The starting design is a 94-residue minibinder that lays its third and fourth helices, and the loop after them, against a nucleoside 2-deoxyribosyltransferase from a marine sediment metagenome. Structures and outcomes here are computed rather than measured, so read every effect on binding as a prediction.

Target, possibly one domain of the enzyme: MKVYLCGPMTGETYDEATKWRNETEYKLNVLGIETIDPFRGKAFLEVDGVLGNTNGKSPLESAAGIVTRDCWDVSRCDVLLVNFTGAKIVSIGSCFEIAWAYQRRIPIVIVMEEHGNVHDHCFIDICSGGFRVNSLDAAIELIERMS

Starting binder: GLREKLISVVEKAIKKSKNPEQKAKLKKLLDALKSGDDFKIAEAFLEYFDFAQSQGQVEKSAKLAFAFLALMMSGDDSDFFDEEELEEAFAPIN

This is the structural model for those sequences.
């Protein structure tokens, strides 16, 4: 089983984007579950400690390159884990990945606060089929039971 | 449906815009929407959002992200977005 680590990058610090992914990867790997980290090789998006959407210096830094690799990574995962906890801005990149997983019938697990998250929208609930939890640990437990 | 609504809204936004960079991004988005190619649509949306965010239009990006999600989920007609709501998302950037 391969789990894609989906979540906002734009407007977050490098540490905010990577810390939860690294911790989640460790916990899943202990359970024998592999991960796909979309942040791998995307440090070029960091400007003054803050992550942006694109940086057009090379094919992988362009919008076309980012869309191509992210769509490929989603297409080869078994579960899309989406962590919206603490997000202040709606993540368009996460919405692309949710849409692609939904189209491919890949299960989507949403993590966000019970109330007040900027991603709390009916389309997010529809795409997840009700697989929404309030913490990463609850999501990891759910994913283990799905394996 | 929603794709045709987005095409109409983007055409109007191109006419209203006085910003050449905004116009160029919107024209690319218009071509992508007309093609029906999901990858071209995602590419053009990402480029437009990057531009809009660089101009301080972060809240407009939220409406566009959910419109994109709705478009990809149905691939088709959605009456959940009225034209005025979508027009706000593409308002002129000065």
């Amino acid at each position: 089983m391969k789990v894609y680590l989906c979540g906002p990058m734009t407007g977050e610090t490098y540490d905010e984007a990577t810390k939860w992914r690294n911790e989640t990867e460790y916990k899943l790997n202990v359970l024998g579950i592999e991960t796909i980290d979309p942040f791998r090789g995307k440090a070029f998006l960091e400007v003054d400690g803050v992550l942006g959407n694109t940086n057009g210096k090379s094919p992988l830094e362009s919008a076309a390159g980012i869309v191509t690799r992210d769509c490929w990574d989603v297409s080869r995962c078994d579960v899309l884990l989406v962590n919206f906890t603490g997000a202040k801005i709606v993540s368009i990149g996460s919405c692309f990945e949710i849409a692609w997983a939904y189209q491919r019938r890949i299960p989507i697990v949403i993590v966000m606060e019970e109330h007040g998250n900027v991603h709390d929208h009916c389309f997010i609930d529809i795409c997840s089929g009700g697989f929404r939890v309030n913490s990463l640990d609850a999501a990891i437990e759910l994913i283990e039971r799905m394996s | 449906g929603l794709r045709e609504k987005l095409i109409s809204v983007v055409e109007k936004a191109i006419k209203k815009s006085k910003n050449p960079e905004q116009k160029a991004k919107l024209k690319k988005l218009l071509d992508a929407l007309k093609s029906g190619d999901d990858f071209k649509i995602a590419e053009a949306f990402l480029e437009y959002f990057d531009f809009a965010q660089s101009q301080g239009q972060v809240e407009k990006s939220a409406k566009l992200a959910f419109a994109f999600l709705a478009l990809m989920m149905s691939g088709d007609d959605s009456d959940f977005f009225d034209e005025e709501e979508l027009e706000e998302a593409f308002a002129p950037i000065n």

From helix 3, the binder's F39, A42, F45 and L46 cover a largely nonpolar surface around target A63, V67, C71 and F96, while D50 hydrogen-bonds to target T54. From helix 4, F66, L69 and M73 span the stretch from target V90 to F123 and C127. The loop residues F80 and F81 also meet target F123. Each step alters the template, meaning the best design so far.

The first substitution, A62→L in helix 4, is predicted to be harmful. Alanine sits against target V90, whereas with leucine the binder has no reliable modeled placement. Crowding is a plausible cause, though there are no new contacts to inspect. The template stays.

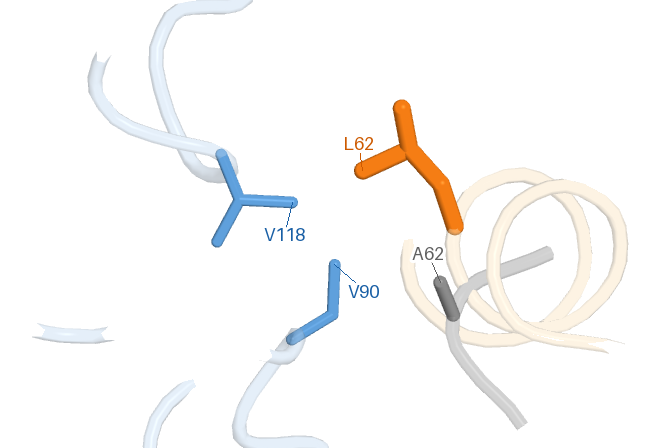
A62→L near target V90 and V118, with the old side chain gray, the new one orange and target residues blue. Each close-up shows one of several predicted models, with close polar atoms joined by dashes; a bond that most other predictions lack is treated as absent in the text.

Together, F39→M in helix 3 and M73→V in helix 4 are predicted to be very helpful. Phenylalanine 39 touches only target C71, but the flexible methionine also reaches V67 and W100. Valine 73 gives up target I126 and picks up A99, keeping Y102, F123 and C127. In the loop, F80 gains target C122 and F81 loses F123. Both new side chains may fit their nonpolar surroundings better, but the credit cannot be divided. The pair enters the template.

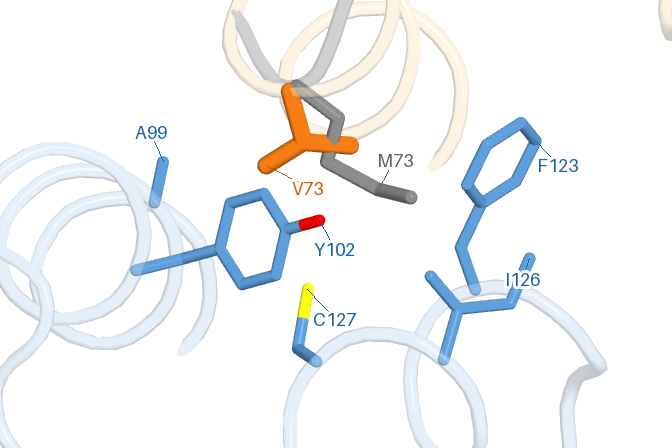
M73→V among target A99, Y102, F123, I126 and C127.

In the loop, F80→W is predicted to be harmful. Phenylalanine lies against target H121, C122 and F123; tryptophan lets go of H121, and the binder's F45 loses target I92. The larger ring apparently sits less well here, and F80 is retained.

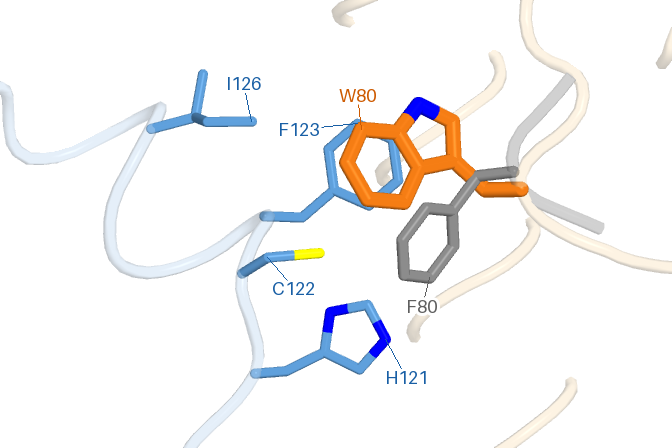
F80→W beside target H121, C122, F123 and I126.

For F66→H in helix 4, the prediction is strongly harmful. Phenylalanine fills a pocket formed by target V90, C95, H119, H121 and I124, of which histidine keeps only H121. Nearby, the binder's L69 loses target I124. A smaller, polar ring probably cannot replace that hydrophobic packing, so the template is unchanged.

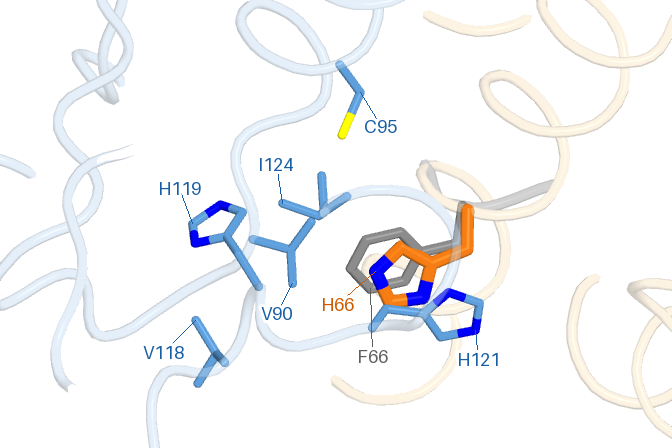
F66→H with target V90, C95, V118, H119, H121 and I124.

The next step, A62→S, is predicted to be helpful and joins the template. Serine meets target V90 just as alanine does, with no new hydrogen bond to the target, so the contacts do not explain the gain. Set beside leucine, it suggests a position with room only for something small.

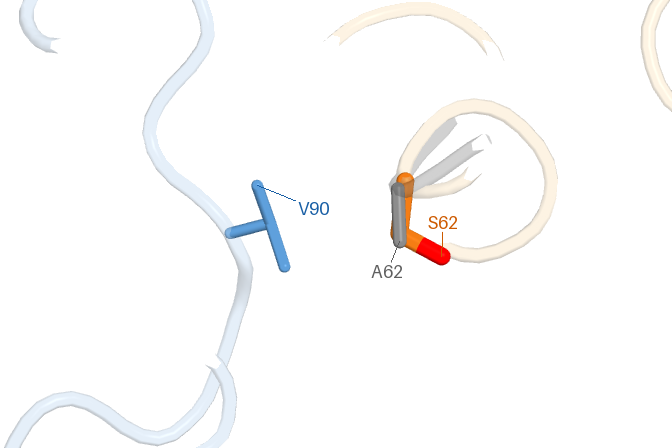
A62→S next to target V90.

Combining E43→S and D50→L in helix 3 is predicted to be harmful. Glutamate rests against target A63 and A64, which the shorter serine only grazes, along with V67. Leucine cannot make aspartate's hydrogen bond to target T54 and merely brushes target L51. The binder's M39 and A42 also lose target W100. Either substitution could be responsible, and neither is kept.

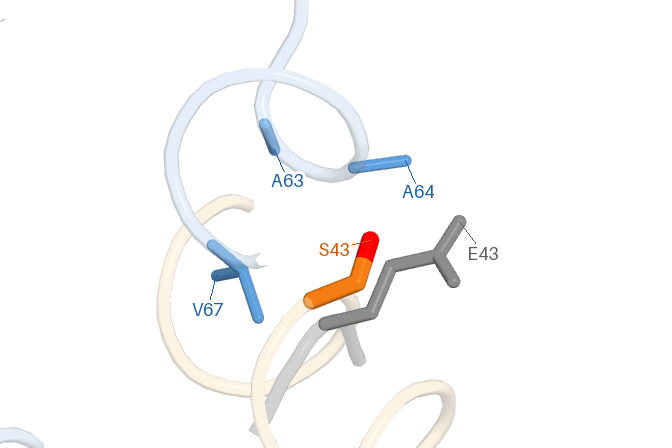
E43→S near target A63, A64 and V67.

Also in helix 3, F49→H is predicted to be helpful. Both rings contact target I92, and the binder's F81 regains target F123. A more polar ring may suit a position with so little nonpolar contact, though the contacts give no clear reason. The template now carries H49.

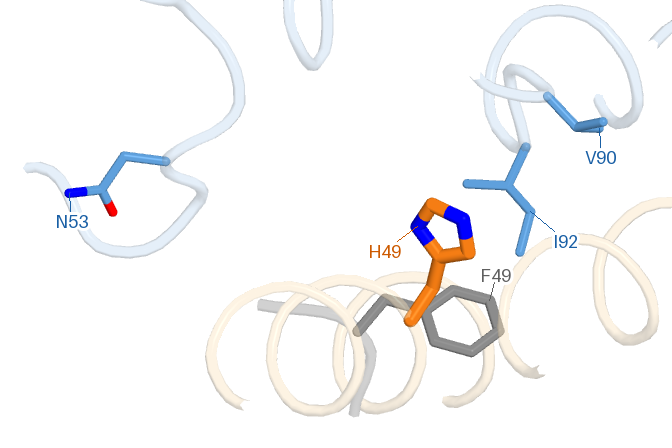
F49→H with target N53, V90 and I92.

F68→Y in helix 4 is predicted to be harmless, with no real gain. Tyrosine keeps phenylalanine's contact with target F96, adds A99 and hydrogen-bonds to W100. Meanwhile the binder's F66, V73 and F81 lose target C95, A99 and F123 respectively, which may offset the new bond. F68 stays.

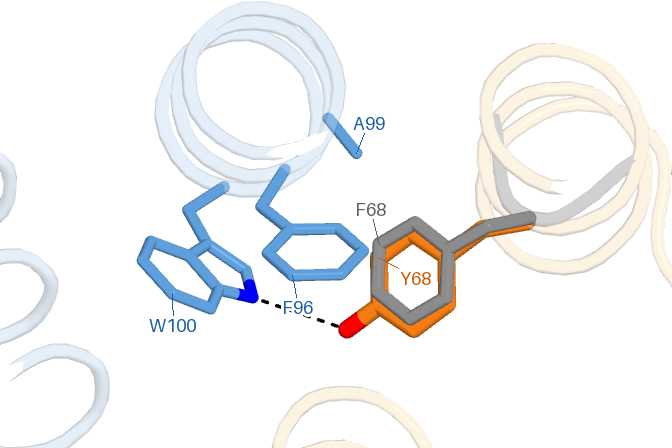
F68→Y beside target F96, A99 and W100.

A step pairing L46→M in helix 3 with V58→Y in helix 4 is predicted to be harmful. Methionine extends leucine's contacts from target A63 and I66 to V67 and F96, while tyrosine, for all its bulk, meets only I89, as valine does. The binder's D38 gains a hydrogen bond to target Q103, but F66, V73 and F81 suffer the same losses as with F68→Y. Those losses were tolerated there, so the contacts leave the cause unclear. Both substitutions are dropped.

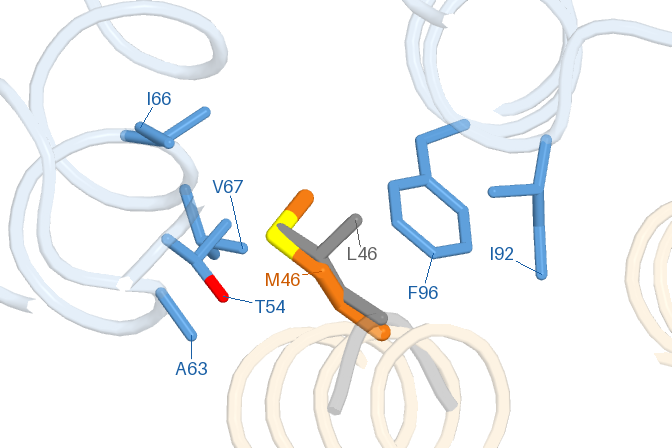
L46→M among target T54, A63, I66, V67, I92 and F96.

A42→T with V73→I is predicted to be a harmful combination. Threonine keeps alanine's partners, target V67, F96 and W100, while isoleucine holds Y102, F123 and C127 but loses valine's contact with A99. The binder's L46 slips from target I66, and F66 from C95. Extra bulk at either site may nudge the helices out of place, and the template keeps the smaller residues.

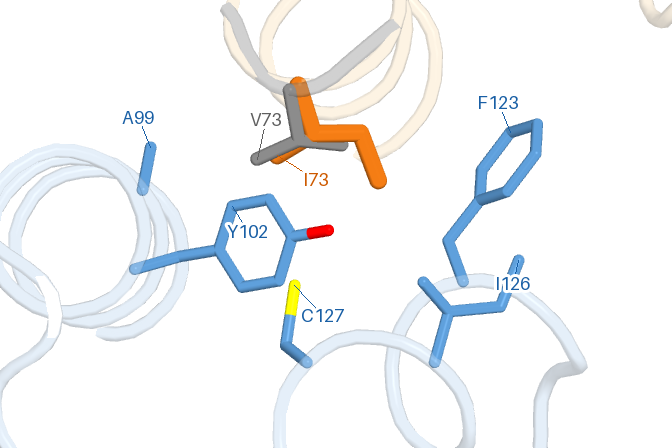
V73→I with target A99, Y102, F123, I126 and C127.

In helix 4, A70→G plus S74→F is predicted to be harmless but no improvement. Glycine gives up most of alanine's contact with target F123, whereas phenylalanine engages F123 and I126 where serine hardly reached. The binder's L69 loses target I124, and V73 loses F123. Packing seems to be redistributed rather than strengthened, and the pair is not adopted.

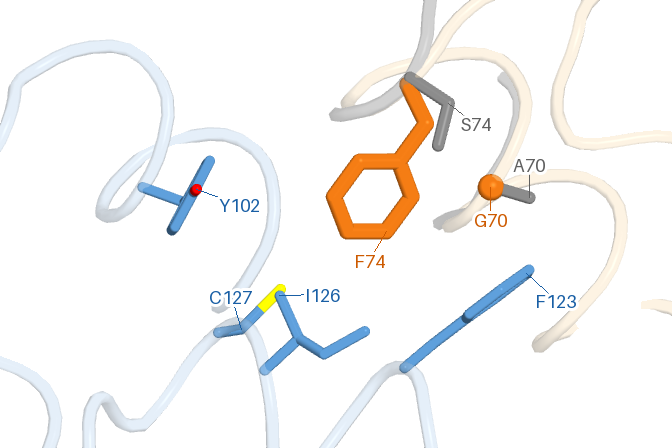
S74→F and A70→G near target Y102, F123, I126 and C127.

The substitution F66→E is predicted to be very harmful. Like histidine, glutamate retains only target H121 from the pocket that phenylalanine fills, and the binder's L69 again loses target I124. Both results point to a need for a large hydrophobic side chain, and burying a charge would probably carry its own cost. F66 remains.

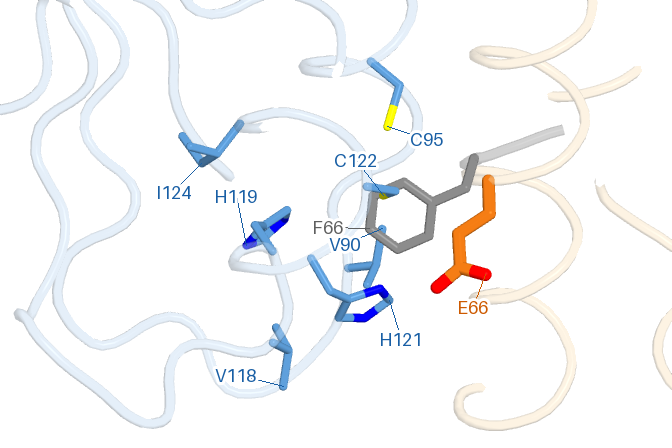
F66→E with target V90, C95, V118, H119, H121, C122 and I124.

Making F68→L and F81→Y together is predicted to be harmless, leaving binding about level. Leucine only skims target F96, which phenylalanine met fully, and tyrosine in the loop has no lasting hold on target F123. Neither original contact appears essential, but the template is left as it is.

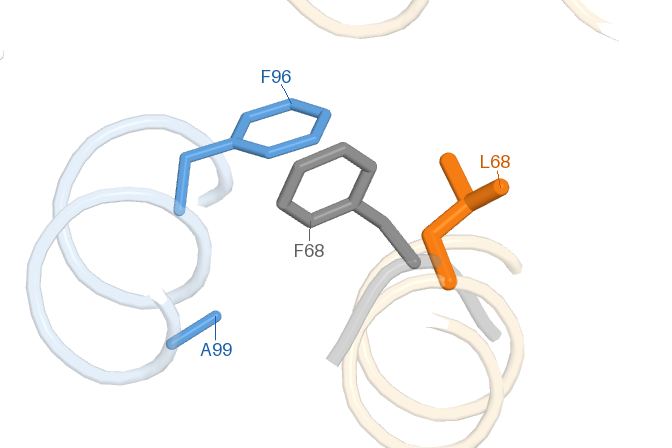
F68→L beside target F96 and A99.

Another loop substitution, S78→L, is predicted to be neutral and is not carried forward. Serine has no persistent target contact, while leucine reaches target F123. The binder's V73 loses that same ring and L69 loses target I124, so leucine may simply trade one contact for another.

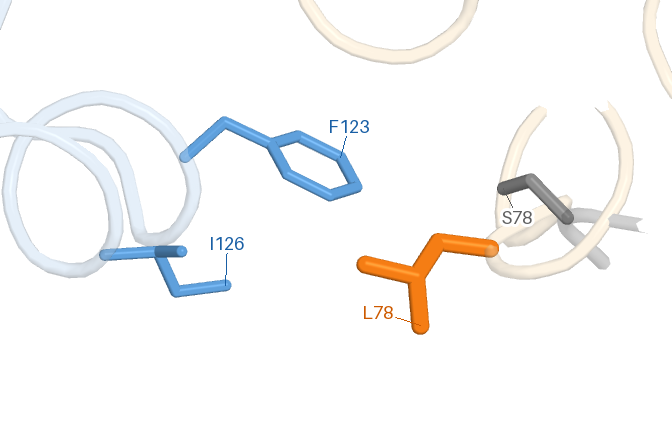
S78→L near target F123 and I126.

Reverting S62→A alongside A70→G is predicted to be harmless, with no appreciable change. Alanine touches target V90 as serine does, and glycine again pulls back from target F123. The binder's F66 loses target C95, and V73 loses F123. Serine's earlier advantage is not evident here, though the paired substitution prevents a clean comparison. The template stands.

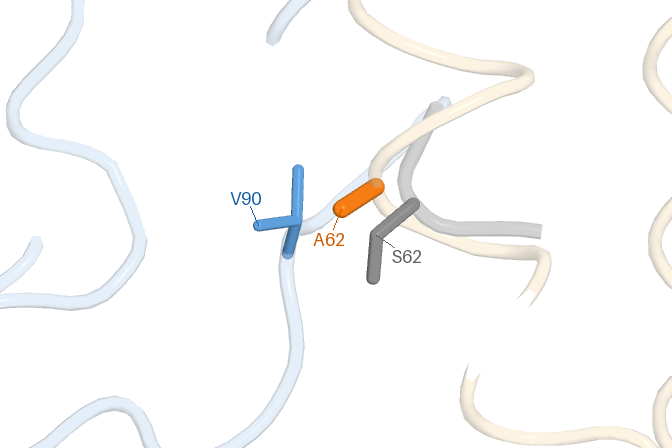
S62→A next to target V90.

The best design overall carries F39→M, F49→H, A62→S and M73→V. It has a confidently modeled interface and is predicted to bind far better than the starting design.

Final binder: GLREKLISVVEKAIKKSKNPEQKAKLKKLLDALKSGDDMKIAEAFLEYHDFAQSQGQVEKSSKLAFAFLALMVSGDDSDFFDEEELEEAFAPIN

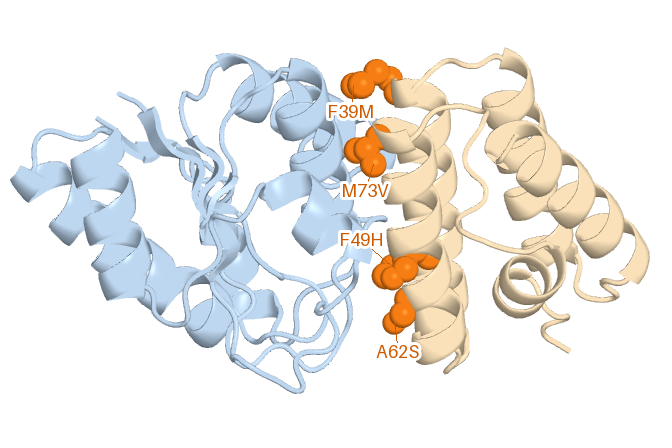
The final complex, with the target pale blue, the binder pale orange and the side chains that differ from the start as orange spheres.

For this target, the predictions favor a closely fitted, mostly hydrophobic face. The clearest requirement is phenylalanine at binder position 66, in the pocket between target V90, C95, H119, H121 and I124. Beside it, the binder's L69 and V73 cover target A99 and F123, with phenylalanine preferred to tryptophan at 80. On helix 3, the binder's M39, A42, F45 and L46 supply nonpolar contact from target A63 and V67 across to F96 and W100. M39 and V73 are supported as a pair, as is keeping E43 with the hydrogen-bonding D50. Histidine is favored over phenylalanine at binder position 49, and a small residue, serine or alanine, at 62.

The predictions argue against polar or charged replacements at 66, bulk at 62, and enlarging 42 with 73 or changing 46 with 58 in the ways tried. Binder positions 68, 70, 74, 78 and 81 look more forgiving, but neither extra packing around target F123 nor a new hydrogen bond to target W100 brings a predicted gain.